# Side-chain chemistry at the interface between a minibinder and a RES family NAD+ phosphorylase

A tyrosine on one strand of the target, a bacterial RES family NAD+ phosphorylase, marked the meeting of two kinds of surface. Nonpolar residues, including proline and leucine, lay to one side, while serines and a histidine lay to the other. The starting design, a 77-residue minibinder, reached across both with its strands and loops.

Target sequence: MRLFRISSLEHLDDLTGLGASYQGGGRWNAPGVPALYFAQAASVAMLEMANYLPSPCLVPRNYRLGVFDVDDDIPIDHWTLHEMPDDWRDFPYPKSTQKRGTDWLIHGQAPLLAVPSTVVPGGLENTVLASPSRLGPETIHLRSAEADIFNPRAFSNTEPQDPA

Starting binder sequence: MVEVFRHDGHNITAHRYRNRRGERVAVVQVYDDDDPDDVVQLFFVVIFPDGQVQVHPLDSSDPPRYDPQEIARILLR

Here is the predicted structure of the unmutated complex.
């Protein structure tokens, strides 16, 4: 299967789970719990990043959309939309989702967990959480790193001409 | 509002807004010392009405170089 992630090129292939979500937590992990976040589709990764930005053009030039190949036989757990806590889409991230995801990261058996993405309605597309300790380094490979993640013309008709 | 400053030898930009809850919010970009086009840290800050600060990484994979709480204190001024 393919998974997708956006990060700086320098850390795109860093699968330790010891990045910023380890320090500050994410939607599905408490601080101090190693976790990896992927999207099930490239467009989901793009939307998840754009959700926190005032404009997609603020994505740094050294950032890449990473395409990862994952072994087809890898176990993946799946949580459905109706299983979500009522506050699961809240920001800042709710304790309800952080607690459930942390429990899965520590006590789960599968290396991957598909959960609904907050940026796609109806649970139609997933975020994929990975346990760094259960995800074998030989089961996942960075295939490509795509630059120019957002089309610069998507918003150009509403921006002033930029002499600087 | 965009604010640009230096801190500990790095160029920093902060794109500040108020969200629909009235909270002060910033997207913070920290640039490499040796390459001004490279962002080495990207995070989101929420400043609550009681003065508490919440930091949320926008890129979960990149390790933080700076204490986001220190940068948030500068932004509170």
């Amino acid at each position: 299967m393919r998974l997708f992630r956006i990060s700086s090129l320098e850390h795109l292939d860093d699968l330790t789970g010891l990045g910023a979500s380890y320090q500050g937590g994410g939607r599905w992990n408490a601080p101090g719990v190693p976790a990896l976040y992927f999207a099930q589709a490239a467009s989901v990764a793009m939307l998840e990043m754009a959700n926190y930005l005032p404009s997609p053009c603020l994505v740094p030039r050294n950032y890449r959309l990473g395409v990862f190949d994952v072994d087809d036989d890898i176990p993946i757990d799946h949580w459905t939309l109706h299983e979500m806590p009522d506050d699961w889409r809240d920001f800042p991230y709710p304790k309800s989702t952080q607690k459930r995801g942390t429990d899965w990261l520590i006590h789960g058996q599968a290396p991957l967990l598909a959960v609904p993405s907050t940026v796609v309605p109806g649970g139609l597309e997933n975020t994929v959480l990975a346990s760094p300790s259960r995800l074998g380094p030989e089961t996942i490979h960075l295939r490509s790193a795509e630059a120019d993640i957002f089309n610069p013309r998507a918003f150009s008709n509403t921006e002033p001409q930029d002499p600087a | 509002m965009v604010e640009v400053f230096r801190h500990d030898g790095h160029n920093i930009t902060a794109h500040r807004y108020r969200n629909r809850r009235g909270e002060r919010v910033a997207v913070v970009q920290v640039y490499d010392d040796d390459d001004p086009d490279d962002v080495v840290q990207l995070f989101f800050v929420v400043i609550f009405p009681d003065g508490q600060v919440q930091v949320h990484p926008l890129d979960s994979s990149d390790p933080p170089r700076y204490d986001p709480q220190e940068i948030a204190r500068i932004l509170l001024r």

All structures and effects on binding described here were computed, and none was measured. Each mutant was made from the best design so far and compared with it, and all mutations were in the binder.

## 1. p.Leu42Phe and p.Ser61Asn

The combination of p.Leu42Phe, in strand 4, and p.Ser61Asn, in the loop after strand 5, was computed to be favorable. Leucine had rested against target Pro60 and Tyr63. Phenylalanine kept these partners and also reached target Met49, Leu53, Leu58 and Val59, suggesting that its broad ring filled this nonpolar patch more completely.

At binder position 61, serine had only grazed the surface, whereas asparagine hydrogen-bonded to target Arg5 and the backbone of target His11. Binder Asp37 also gained a salt bridge to target Arg61. The comparison could not divide the credit between the mutations, and both were carried forward.

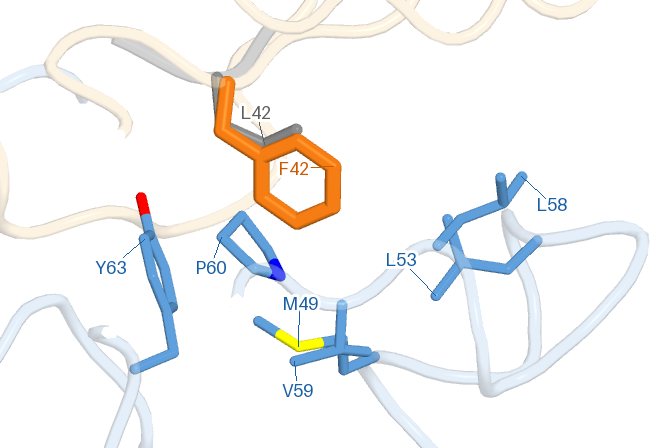
The p.Leu42Phe mutation, with the old side chain in gray, the new one in orange, and target Met49, Leu53, Leu58, Val59, Pro60 and Tyr63 in blue. Only one of the repeated predictions is pictured each time, with dashes for its possible hydrogen bonds; the description keeps to bonds found in a majority of the models.

## 2. p.Arg20His

The loop mutation p.Arg20His was computed to be neutral. Neither arginine nor histidine made a persistent contact with the target, so the change in size and charge probably had little to act on. Arginine was retained.

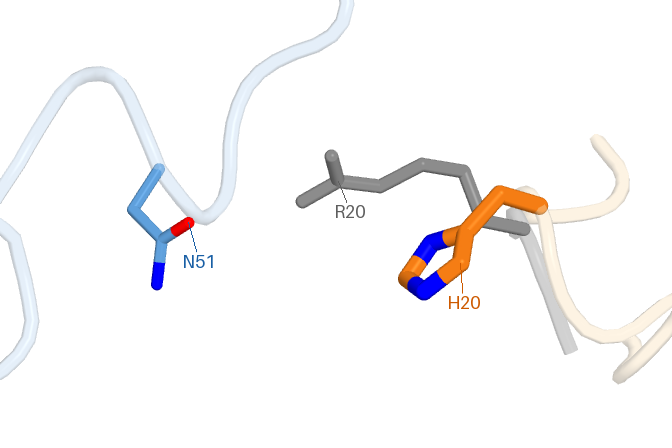
The p.Arg20His mutation, shown with target Asn51.

## 3. p.Asp37Gly and p.Phe42Ile

Together, p.Asp37Gly in a loop and p.Phe42Ile in strand 4 were computed to be unfavorable. Glycine, having no side chain, gave up the packing and salt bridge with target Arg61. Isoleucine only brushed target Leu53, Pro60 and Tyr63, where phenylalanine had covered the whole patch. Although hydrophobic, isoleucine is shorter and branches near the backbone, so it probably lacked the necessary reach. Either loss could have contributed, and neither mutation was kept.

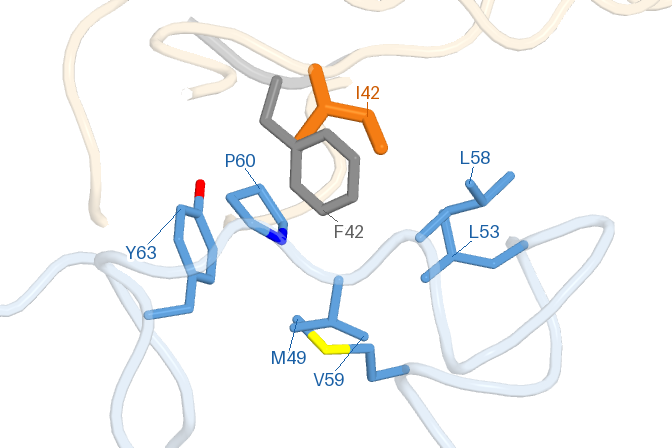
The p.Phe42Ile mutation among target Met49, Leu53, Leu58, Val59, Pro60 and Tyr63.

## 4. p.Val27Met

In strand 3, p.Val27Met was computed to be unfavorable. Valine had sat against target Leu53 and Leu58, and methionine exchanged the first of these for target Pro54. Binder Phe42 meanwhile lost contact with target Met49 and Val59. The longer, more flexible side chain may have disturbed the seating of the ring on the patch they shared. Valine stayed in place.

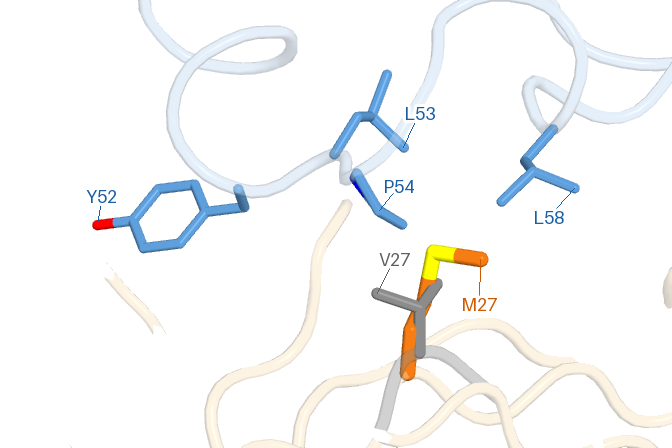
The p.Val27Met mutation beside target Tyr52, Leu53, Pro54 and Leu58.

## 5. p.Val39Leu and p.Asn61Ile

The mutant carrying the loop mutations p.Val39Leu and p.Asn61Ile was computed to be strongly unfavorable. Previously, binder Val39 had touched target Pro60 and made a backbone hydrogen bond to target Asn62, while binder Asn61 had bonded to target Arg5 and His11. The mutant could not be placed reliably on the target, leaving no new contacts to interpret. Isoleucine cannot form side-chain hydrogen bonds, which offered one possible cause, but a poor fit of the larger leucine could not be excluded. Both mutations were discarded.

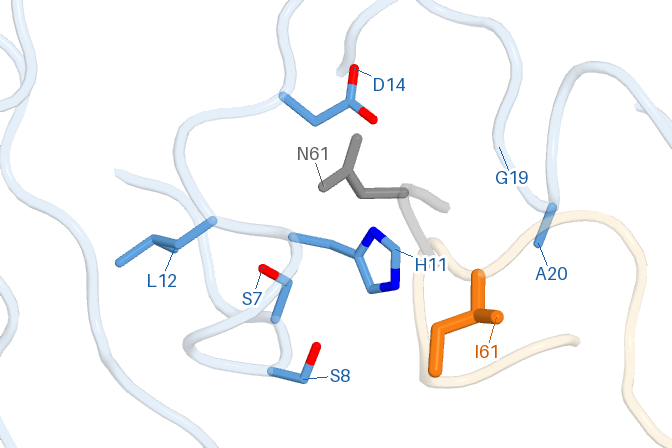
The p.Asn61Ile mutation, with the mutant overlaid on the earlier design's pose, near target Ser7, Ser8, His11, Gly19 and Ala20.

## 6. p.Phe42Asn

An unfavorable effect was computed for p.Phe42Asn in strand 4. The small polar amide made only glancing contact with target Pro60 and Tyr63, and binder Asp37 lost its salt bridge to target Arg61. Made alone, this mutation showed that position 42 mattered in its own right, most likely because a large nonpolar side chain could bury the hydrophobic surface opposite. Phenylalanine was kept.

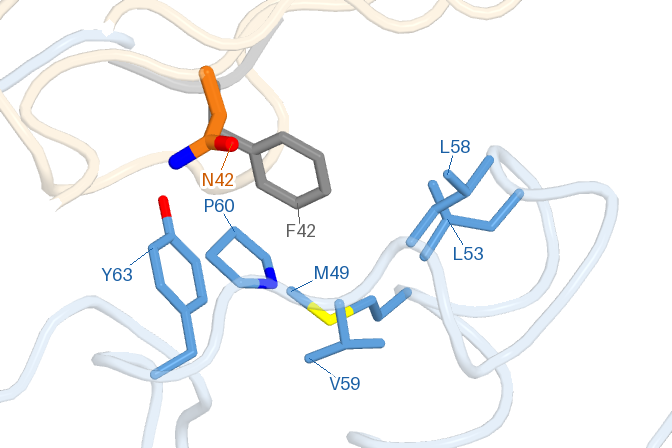
The p.Phe42Asn mutation, shown with target Met49, Leu53, Leu58, Val59, Pro60 and Tyr63.

## 7. p.Asp37Phe

The computed effect of the loop mutation p.Asp37Phe was negligible. Phenylalanine still lay against target Arg61 but could not reproduce the aspartate's salt bridge. Either that charge pair contributed little, or contact between the ring and the arginine made up for it. The best design so far kept its aspartate.

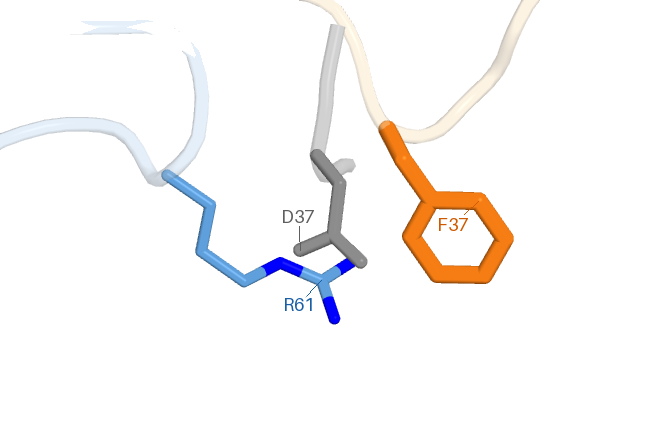
The p.Asp37Phe mutation next to target Arg61.

## 8. p.Gln29His

The strand 3 mutation p.Gln29His was computed to be favorable. Glutamine had hydrogen-bonded to the backbone of target Leu58, and histidine preserved this bond while also packing against that leucine. A flat, fairly rigid ring with a hydrogen-bond donor plausibly suited a spot where polar backbone adjoined a nonpolar side chain. The mutation was adopted.

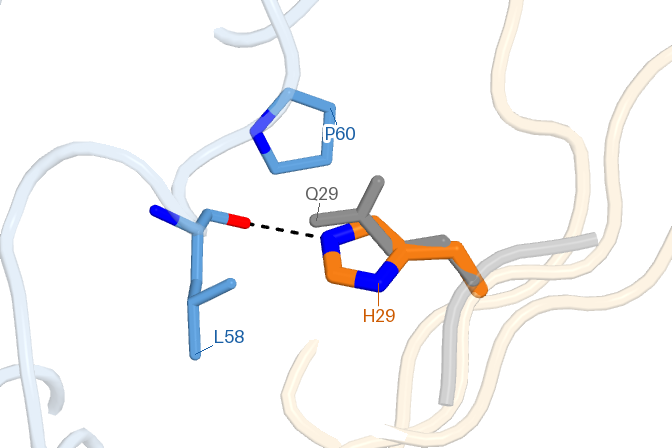
The p.Gln29His mutation beside target Leu58 and Pro60.

## 9. p.Pro64Tyr

In the loop after strand 5, p.Pro64Tyr was computed to be favorable. Like proline, tyrosine contacted target Ala20 and Gln23, but it added a backbone hydrogen bond to the latter. Nearby, binder Asp62 gained a hydrogen bond to the backbone of target Ser8, and binder Arg65 formed a salt bridge with target Glu10. Farther off, binder Arg21 bonded to the backbone of target Phe91, while binder Asp38 lost its bond to target Asn62. Exchanging the constrained proline for an aromatic residue may have let the loop settle more closely. Tyrosine was carried forward.

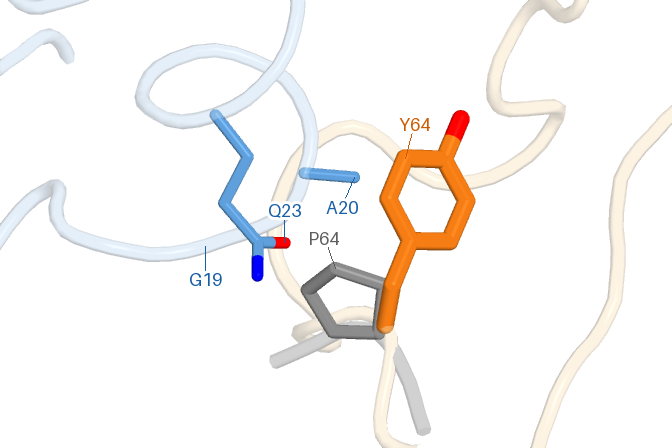
The p.Pro64Tyr mutation with target Gly19, Ala20 and Gln23.

## 10. p.Ser60Pro

A favorable effect was computed for p.Ser60Pro in the same loop. Serine had engaged target Ala20 and Ser21 through backbone hydrogen bonds, which proline preserved while bringing its ring against target Tyr37. The neighbors changed partners: the hydrogen bond from binder Asp59 moved from target Tyr63 to Ser7, and binder Asn61 traded its bond to target Arg5 for one to the backbone of target Tyr37. Proline may have both added packing and stiffened a conformation that already fitted. It joined the best design so far.

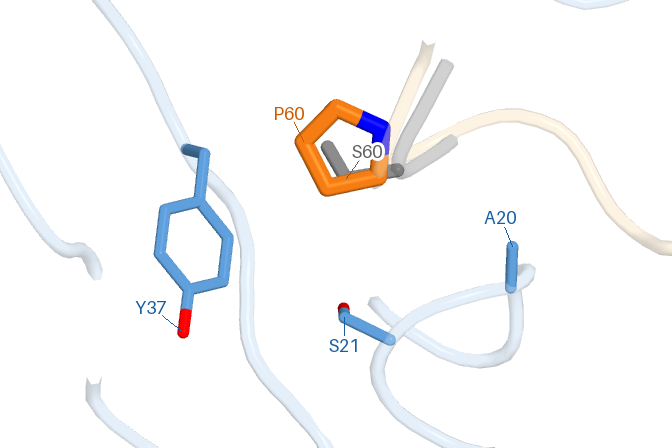
The p.Ser60Pro mutation near target Ala20, Ser21 and Tyr37.

## 11. p.Arg16Leu and p.Pro57Glu

Pairing p.Arg16Leu in strand 2 with p.Pro57Glu in strand 5 was computed to be neutral. Binder position 16 had no lasting contact with the target in either form. Glutamate kept proline's contact with target Ala20 and added packing and a hydrogen bond with target Tyr93. Elsewhere, binder Asp37 gained a salt bridge to target Arg61 as binder Arg65 lost its own to target Glu10. The changes may have offset one another, and neither mutation was retained.

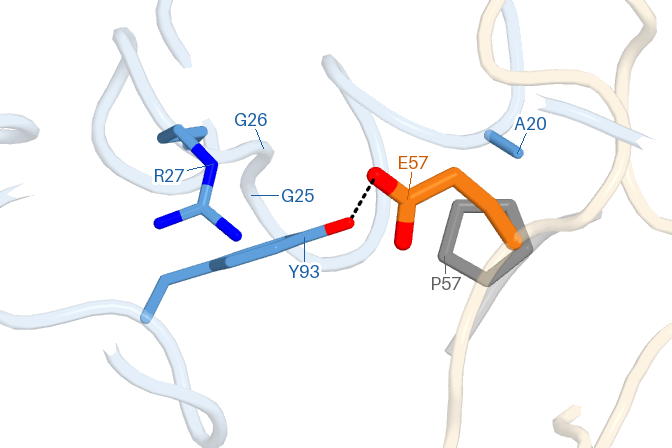
The p.Pro57Glu mutation with target Ala20, Gly25, Gly26, Arg27 and Tyr93.

## 12. p.Asn61Ser

Restoring the original loop residue with p.Asn61Ser was computed to be unfavorable. Asparagine had lain against target Arg5 and Tyr37 and bonded to the tyrosine's backbone. The shorter serine bonded to that arginine but no longer reached the tyrosine. Binder Asp62 also gave up its salt bridge to target Arg5 and its contacts with target Ser7, bonding instead to target His11 and Tyr63. Asparagine thus appeared to help organize the surrounding polar network, and it was kept.

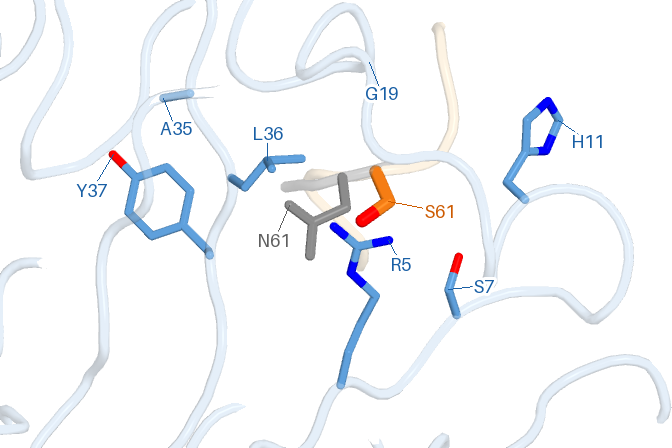
The p.Asn61Ser mutation among target residues including Arg5, Ser7, His11 and Tyr37.

## 13. p.Tyr64Arg

The loop mutation p.Tyr64Arg was computed to be unfavorable. Arginine still touched target Ala20 and Gln23, but the backbone hydrogen bond to the glutamine disappeared, as did the bonds from binder Asp62 to target Arg5 and Ser7. Simply lacking proline therefore seemed insufficient here, and the aromatic ring may have positioned the loop better than a flexible, charged chain could. Tyrosine remained.

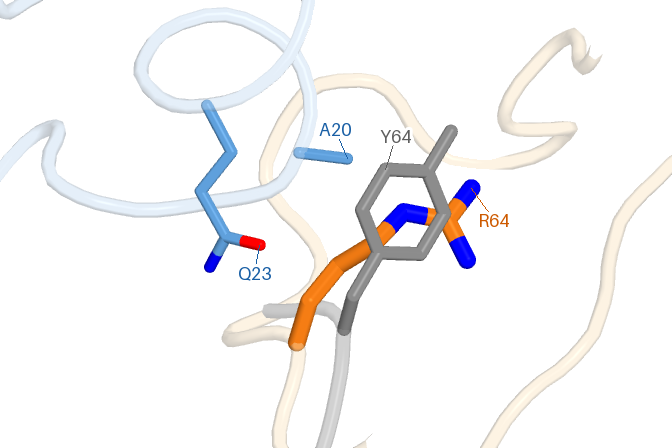
The p.Tyr64Arg mutation beside target Ala20 and Gln23.

## 14. p.Arg20Lys and p.Phe44Trp

No appreciable change was computed for p.Arg20Lys in a loop together with p.Phe44Trp in strand 4. Lysine, like arginine, found no consistent partner on the target. Tryptophan kept phenylalanine's contacts with target Tyr52 and Phe91 and hydrogen-bonded to that tyrosine's backbone, while binder His56 gained a bond to the same residue. The contacts did not explain why these additions brought no benefit. Neither mutation was carried forward.

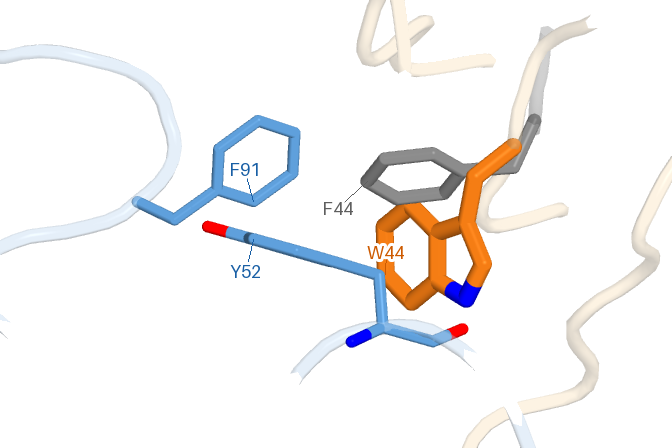
The p.Phe44Trp mutation with target Tyr52 and Phe91.

## 15. p.Gln54Phe

In strand 5, p.Gln54Phe was computed to be favorable. Glutamine had contacted only target Pro92, whereas phenylalanine spread across target Phe91, Pro92 and Tyr93. This target loop presented a run of largely nonpolar rings, which an aromatic side chain probably matched better than a polar amide. The mutation was accepted.

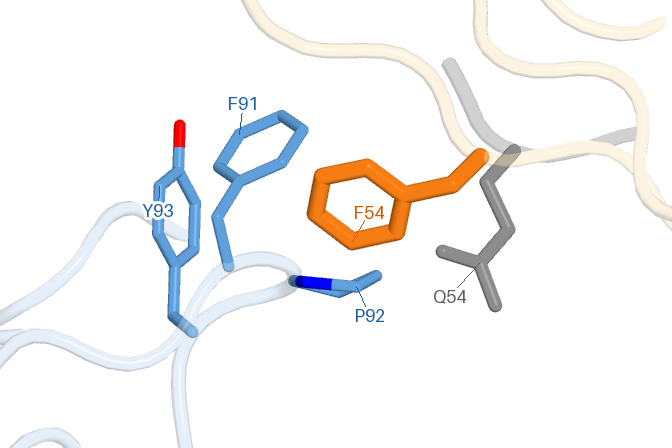
The p.Gln54Phe mutation beside target Phe91, Pro92 and Tyr93.

## The final design and the target's preferences

The best design overall carried p.Gln29His, p.Leu42Phe, p.Gln54Phe, p.Ser60Pro, p.Ser61Asn and p.Pro64Tyr. It was computed to be far more favorable than the start, and its interface was predicted with confidence.

Final binder sequence: MVEVFRHDGHNITAHRYRNRRGERVAVVHVYDDDDPDDVVQFFFVVIFPDGQVFVHPLDPNDPYRYDPQEIARILLR

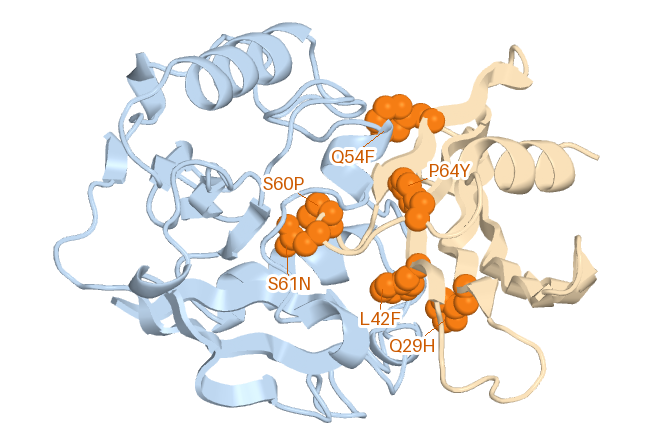
The whole final complex, with the target in pale blue, the binder in pale orange, and the side chains that differ from the start as orange spheres.

On the binder's strands, the predictions favored rings opposite nonpolar surfaces. Binder Phe42 covered the patch around target Leu53, Pro60 and Tyr63, binder Phe54 met target Phe91 to Tyr93, and binder His29 combined packing with a hydrogen bond at target Leu58. Size alone was no guide, since compact valine was preferred to methionine at binder position 27.

In the loop after strand 5, they favored a rigid proline at position 60, a hydrogen-bonding asparagine at 61 and an aromatic tyrosine at 64, with binder Asp62 engaging target Arg5, Ser7 and Ser8. Mutants altered at binder positions 16, 20, 44 and 57 made little difference, even when they added hydrogen bonds. The predictions argued against smaller or polar side chains at binder position 42, serine at 61, arginine at 64 and, most strongly, leucine at 39 combined with isoleucine at 61.